User: The target is a MoaD/ThiS family protein from a Myxococcales bacterium.

Target sequence: MQVNFFATLRSAVGQKTVEIPTESGDTVGSLLRRVLATYPDLEPLMLDDEGELSRYVHIFVNGRGVVHLPQRLDTPLAEDHTIDFFPAVAGG

Starting nanobody, numbered sequentially along the chain: QVQLVESGGGLVQAGGSLRLSCAASGRTFSIYLRGWFRQAQGKEREFVATIRRKSGITYYTNSVKGRFTISRDDATNTVYLQMNSLKPEDTAIYYCAASTFVDRDDYYSLNYFGYWGQGTQVTVSS

The two are predicted to dock like this:
């Protein structure tokens, strides 16, 4: 899978785009788990003090926001998917 | 790198009690959710109970509410499952699990738990 990081997330990863091998049964949630394990500097940018995904971070699968997908974090992923991680606009 | 080790399984008669322990070691500061899952023979692994690290809020599957209690000891990085009023249908391999994030709408999905113990057998005879 092609995984893209934007703005402050890009700086924390050190590059915009990484290729992450797809594993059988991958979902957005399993990808997020591997991303946080690989790039621990993302944790304070993506998670709040309770470990919940911050409302200021958005995840997109092929340009469609995960919050609008019926399975949300359980959305299945495939090798040809592009995943984008954005910090949201400040609204909090 | 987090390692989880379960203990406390065994054979018990229906109506009896067991206490499971799950000791965690390694980089545990990034663990936000700890829990227990179980897998009976021929079935899929299912959620039993979880506990949040900071708030201590607990969640239980309906079939164990009132009988099982999840708790933690932060000094030893250990999570417990106190199982009371055990029934034959509680027979399973019990796995402890840990997650580095929490989904506010889904505290029980297997997909979020990246760390697992080896499992401990619990057998409840009639």
């Amino acid at each position: 899978m092609q995984v893209n990081f934007f703005a402050t997330l890009r700086s924390a990863v050190g590059q915009k785009t990484v290729e992450i091998p797809t594993e059988s049964g991958d979902t957005v949630g399993s990808l997020l788990r591997r991303v946080l394990a690989t790039y621990p500097d993302l944790e304070p940018l993506m998670l709040d003090d309770e470990g919940e995904l911050s409302r200021y971070v958005h995840i997109f699968v092929n340009g469609r926001g995960v919050v609008h997908l019926p399975q949300r974090l359980d959305t299945p992923l495939a090798e040809d998917h592009t995943i984008d991680f954005f910090p949201a606009v400040a609204g909090g | 790198q987090v390692q989880l080790v379960e203990s406390g399984g065994g054979l018990v008669q229906a109506g009896g009690s067991l206490r499971l322990s799950c000791a965690a070691s390694g980089r545990t500061f990034s663990i936000y959710l700890r829990g227990w899952f179980r897998q009976a023979q021929g079935k899929e692994r299912e959620f039993v109970a979880t506990i949040r690290r900071k708030s201590g809020i607990t969640y239980y599957t309906n079939s164990v509410k009132g009988r099982f209690t999840i708790s933690r000891d932060d000094a030893t990085n250990t999570v417990y499952l106190q199982m009371n009023s055990l029934k034959p249908e509680d027979t399973a391999i019990y796995y402890c699990a840990a997650s580095t994030f929490v989904d506010r709408d889904d505290y029980y999905s297997l997909n979020y738990f990246g760390y697992w113990g080896q499992g401990t057998q619990v057998t409840v005879s009639s």

Reply: Each effect comes from assessing a predicted interface, so structures and outcomes alike are computed, not measured.

User: Is changing the binder's arginine 52 to proline likely to hurt the interaction?

Reply: Yes, it is predicted to hurt. Neither the starting design nor this CDR2 variant docks reliably, so contacts cannot explain why. The start remains the baseline.

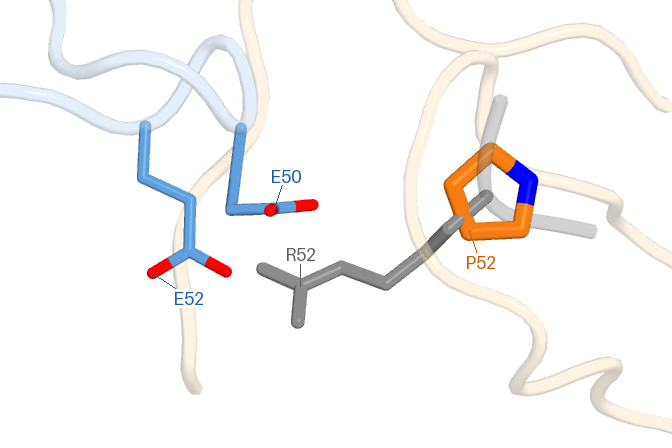
Arginine 52 to proline, with the old side chain gray, the new one orange, and target Glu50 and Glu52 blue. Only one of the repeated predictions is pictured each time, with dashes for its possible hydrogen bonds; the text counts only contacts that most of the models share.

User: Does arginine 52 to glutamate weaken or strengthen binding?

Reply: It weakens predicted binding and is dropped. The substitution reverses the charge, but the binder's placement is too uncertain to identify a lost interaction.

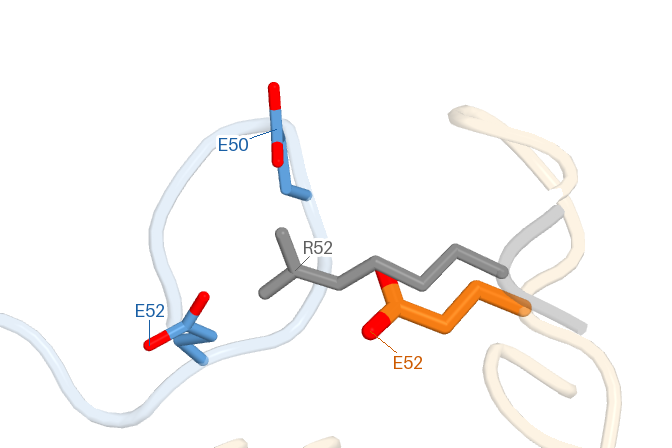
Arginine 52 to glutamate, with target Glu50 and Glu52.

User: Which way does affinity shift with tyrosine 32 to glutamate plus phenylalanine 113 to glycine?

Reply: Downward, in the prediction, so the baseline stays. CDR1 and CDR3 each lose an aromatic ring, but there is no dependable pose, and neither substitution can be blamed alone.

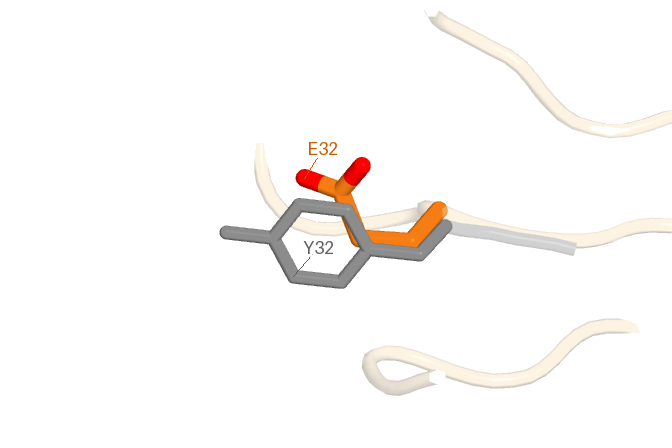
Tyrosine 32 to glutamate, with the old binder laid onto the new pose and no target residue close enough to draw.

User: Arginine 52 to tryptophan with aspartate 103 to tyrosine: good idea or bad?

Reply: Bad idea; predicted binding drops, and the pair is discarded. Two charged residues become bulky aromatics, with the docking still unresolved and their separate effects unknown.

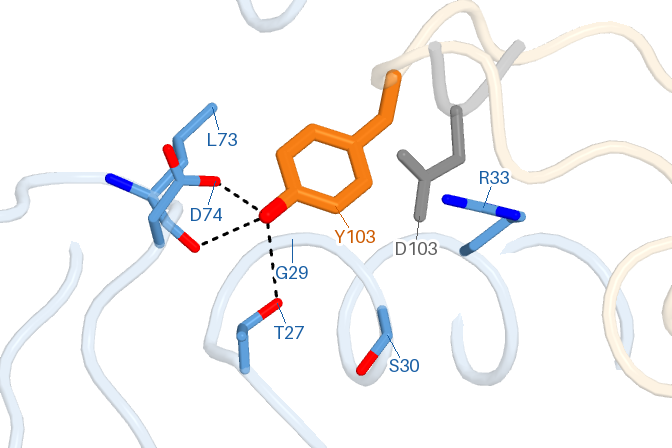
Aspartate 103 to tyrosine, with the old binder laid onto the new pose and target residues including Arg33, Leu73 and Asp74.

User: Categorise asparagine 111 to histidine: affinity-enhancing, reducing or neutral.

Reply: Neutral, as modelled, and not kept. With either polar side chain at this CDR3 position, the binder finds no convincing placement.

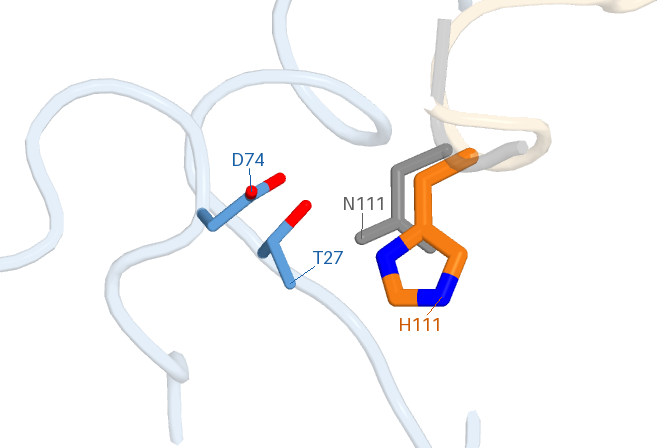
Asparagine 111 to histidine, with target Thr27 and Asp74.

User: Is phenylalanine 113 to leucine likely to hurt?

Reply: No, the predicted interaction stays about the same. The smaller hydrophobic side chain leaves the docking uncertain, and the baseline is still the starting design.

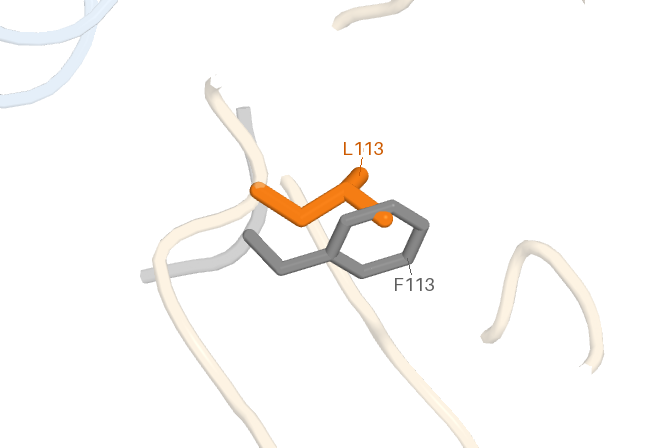
Phenylalanine 113 to leucine, with no target residue close enough to draw.

User: Does aspartate 103 to asparagine weaken or strengthen binding?

Reply: It strengthens predicted binding greatly and becomes the baseline. The binder now takes a credible pose, with Asn103 in CDR3 resting against target Leu73 and hydrogen bonding to target Asp74. Asparagine is about aspartate's size but is uncharged and can donate hydrogen bonds, so it plausibly turns repulsion between two acids into a favorable pairing. Tyrosine also removed this charge, but it is much bulkier and came with a second substitution.

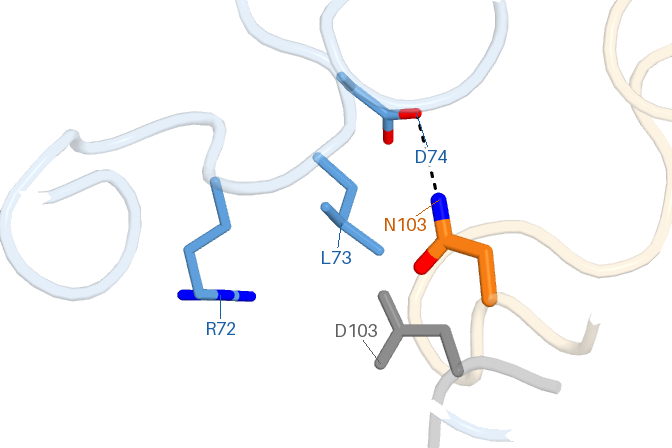
Aspartate 103 to asparagine, with target Arg72, Leu73 and Asp74.

User: On this baseline, which way does asparagine 111 to histidine shift affinity?

Reply: Neither way; predicted affinity is about unchanged, and Asn111 stays. Histidine gives up a hydrogen bond to the backbone of target Gly25, suggesting that bond is dispensable. The bond from the binder's own backbone to target Arg33 survives the change of side chain.

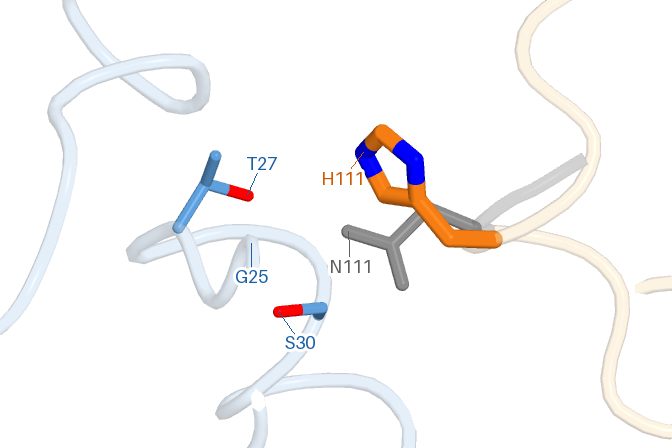
Asparagine 111 to histidine, with target Gly25, Thr27 and Ser30.

User: Arginine 104 to lysine: good idea or bad?

Reply: Neither, really; computed binding holds steady. Arg104 in CDR3 lies against target Glu52 and forms a salt bridge with it. Lysine loses the bridge but keeps the contact and the positive charge, which may be enough. Arg104 is retained.

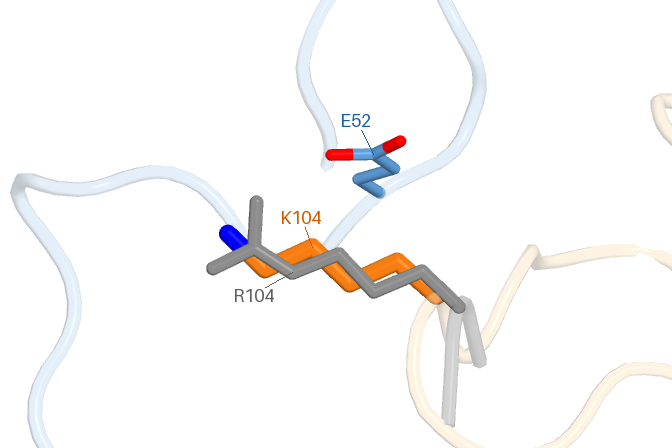
Arginine 104 to lysine, with target Glu52.

User: How would you categorise phenylalanine 29 to serine?

Reply: Affinity-enhancing in the prediction, and it joins the baseline. Phe29 in CDR1 has no consistent contact with the target, while Ser29 only grazes target Glu43. So little contact does not explain the gain, though a small polar residue might let the loop settle differently.

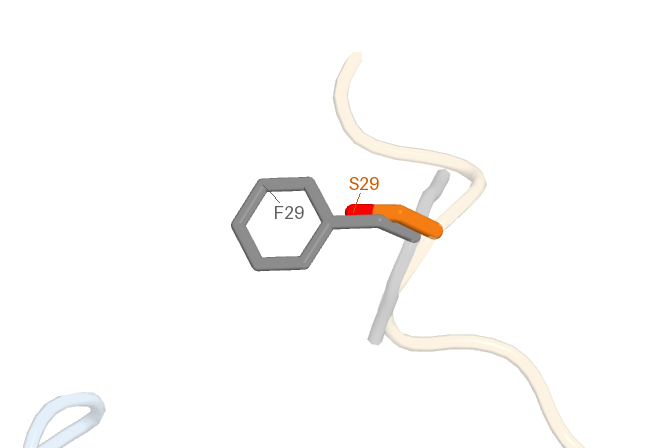
Phenylalanine 29 to serine, with no target residue close enough to draw.

User: Is tyrosine 112 to isoleucine likely to hurt?

Reply: Yes, it is predicted to hurt badly, so Tyr112 stays. This CDR3 tyrosine hydrogen bonds to the target's Thr27, Asp74 and Leu73 backbone, and sits against its Gly29 and Ser30. Isoleucine, with neither ring nor hydroxyl, merely brushes target Arg33.

The losses also spread: binder Tyr32 no longer packs against target Glu43 and Leu47, and binder Asn103 loses its bond to target Asp74. Tyr112 therefore seems to steady the wider interface.

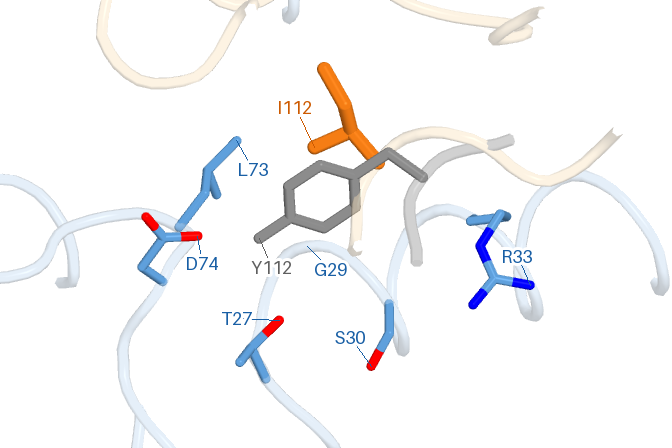
Tyrosine 112 to isoleucine, with target Thr27, Gly29, Ser30, Arg33, Leu73 and Asp74.

User: With Ser29 in the binder, does arginine 104 to lysine weaken or strengthen binding?

Reply: Neither; modelled binding is steady and the baseline is unchanged. As in the earlier trial, lysine touches target Glu52 without the salt bridge, so that bridge appears to add little.

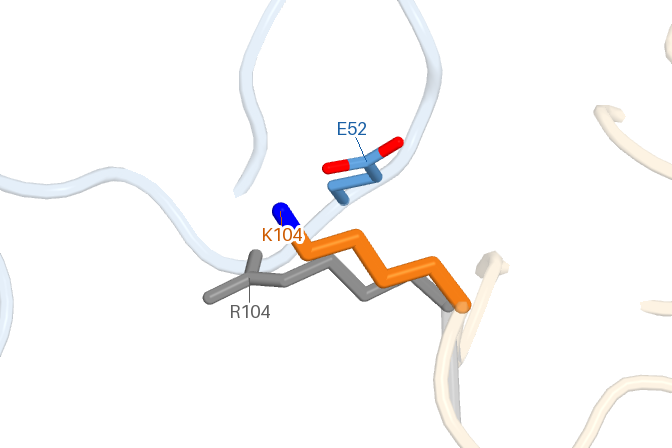
Arginine 104 to lysine, shown with target Glu52.

User: Predict the direction for phenylalanine 101 to asparagine together with valine 102 to tyrosine.

Reply: Sharply downward in expected affinity, and neither is kept. In the baseline's CDR3, Phe101 nestles among target Gly29, Leu32, Arg33 and Leu47. Binder Val102 lies against target Gly51 and Glu52, sharing a backbone-to-backbone hydrogen bond with the glycine. The variant has no reliable pose. Polar asparagine probably suits the leucine patch poorly, and tyrosine may crowd the backbone pairing, but this trial cannot separate the two.

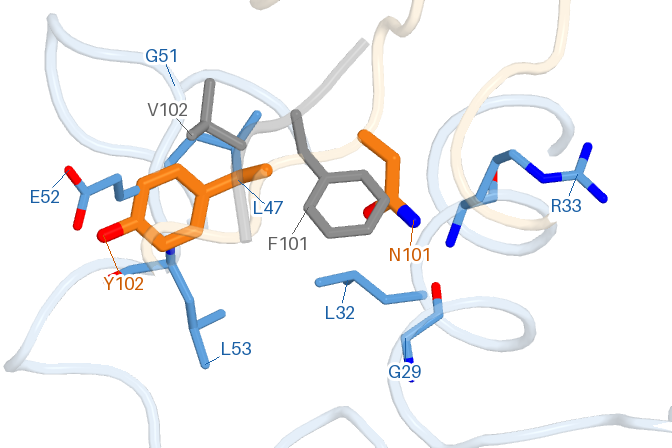
Phenylalanine 101 to asparagine and valine 102 to tyrosine, laid onto the earlier design's pose, with target residues including Leu32, Leu47, Gly51 and Glu52.

User: Phenylalanine 113 to leucine on the current baseline: good idea or bad?

Reply: Bad idea; predicted binding falls steeply, so Phe113 stays. It only skims target Arg33, and leucine makes no lasting contact. Elsewhere, binder Ser30 gains a hydrogen bond to target Glu43, but binder Lys54 loses its packing against target Glu50. Target Asp74 also loses its hydrogen bond with binder Asn103 and its packing with binder Asp106.

The ring may support the shape of CDR3. The same substitution was neutral earlier, perhaps because there was no settled interface to disturb.

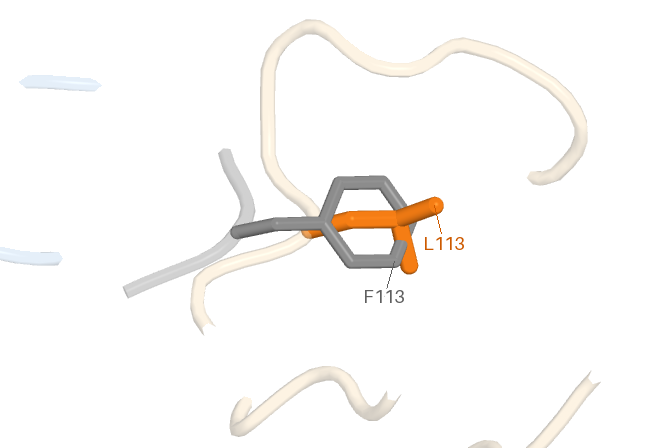
Phenylalanine 113 to leucine, with no target residue within drawing distance.

User: Categorise tyrosine 32 to aspartate.

Reply: Strongly affinity-reducing, as computed, and it is dropped. Binder Tyr32 hydrogen bonds to target Glu43 and fits against the target's Glu43, Leu47, Glu50 and Gly51. With aspartate, the docking becomes uncertain. A short acid probably cannot cover that surface and is repelled by the glutamates. The earlier trial with glutamate here is consistent, although it included another substitution.

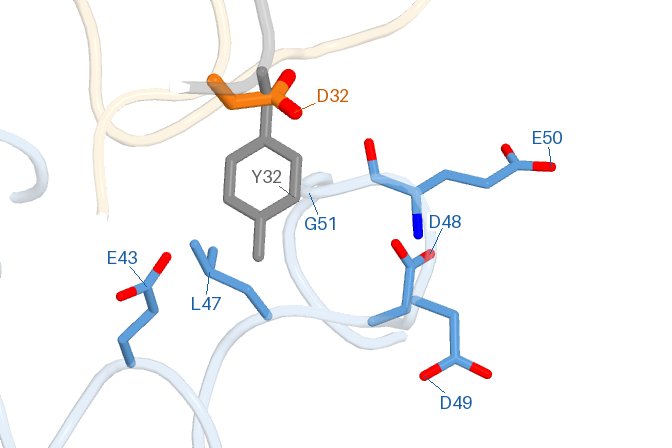
Tyrosine 32 to aspartate, with target Glu43, Leu47, Asp48, Asp49, Glu50 and Gly51.

User: Is threonine 100 to glycine plus aspartate 106 to asparagine likely to hurt?

Reply: No, it is predicted to help, and both CDR3 substitutions enter the baseline. Thr100 makes glancing contact with target Leu47, and Gly100 lightly touches both target Leu36 and Leu47. Binder Asp106 holds its negative charge against target Asp74, whereas Asn106 hydrogen bonds to it. Relieved repulsion would echo position 103, but glycine's flexibility could also contribute, so neither gets sole credit.

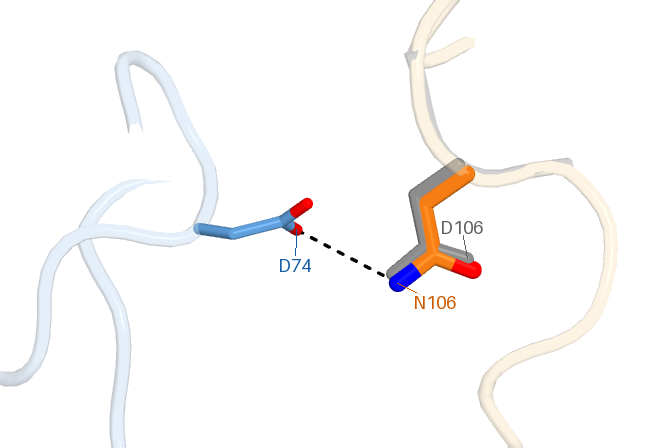
Aspartate 106 to asparagine, with target Asp74.

User: Which design is best overall?

Reply: The one combining phenylalanine 29 to serine, threonine 100 to glycine, aspartate 103 to asparagine and aspartate 106 to asparagine. It is predicted to bind far better than the start, with moderate confidence in its interface.

Final sequence: QVQLVESGGGLVQAGGSLRLSCAASGRTSSIYLRGWFRQAQGKEREFVATIRRKSGITYYTNSVKGRFTISRDDATNTVYLQMNSLKPEDTAIYYCAASGFVNRDNYYSLNYFGYWGQGTQVTVSS

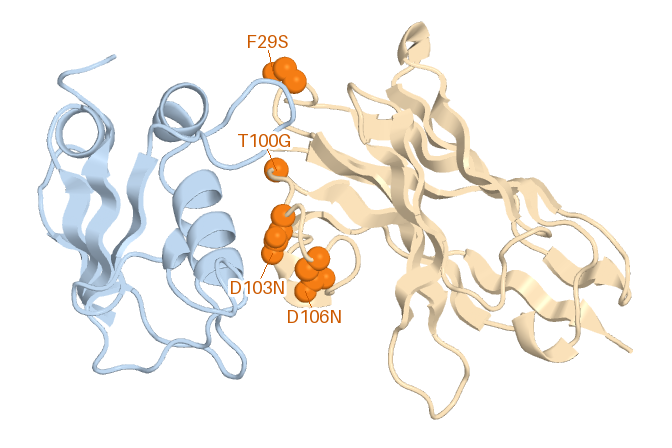
The final complex, with the target pale blue, the binder pale orange and side chains that differ from the start as orange spheres.

User: What does this target want from a binder?

Reply: The predictions favor neutral hydrogen-bond donors around target Asp74, supplied by binder Asn103, Asn106 and Tyr112. Aromatics appear to carry much of the packing: Tyr112 against target Gly29 and Ser30, binder Phe101 against target Leu32 and Leu47, and binder Tyr32 against target Glu43 and Leu47. Compact binder Val102 pairs its backbone with target Gly51.

The target's acidic loop is met by positive charge. Binder Arg52 forms salt bridges with its Glu50 and Glu52, which may explain why every variant replacing that arginine fares worse. Binder Lys54 pairs with target Asp49, and binder Arg104 with target Glu52. An acid fits where it has a positive partner, as binder Asp105 does in target Arg72.

Within the binder, the predictions tolerate lysine at 104 and histidine at 111, and favor Ser29 and Phe113 despite their minimal contact. They argue against placing acids beside the target's acids, removing the rings at 32, 112 or 113, or replacing Phe101 and Val102 together with asparagine and tyrosine.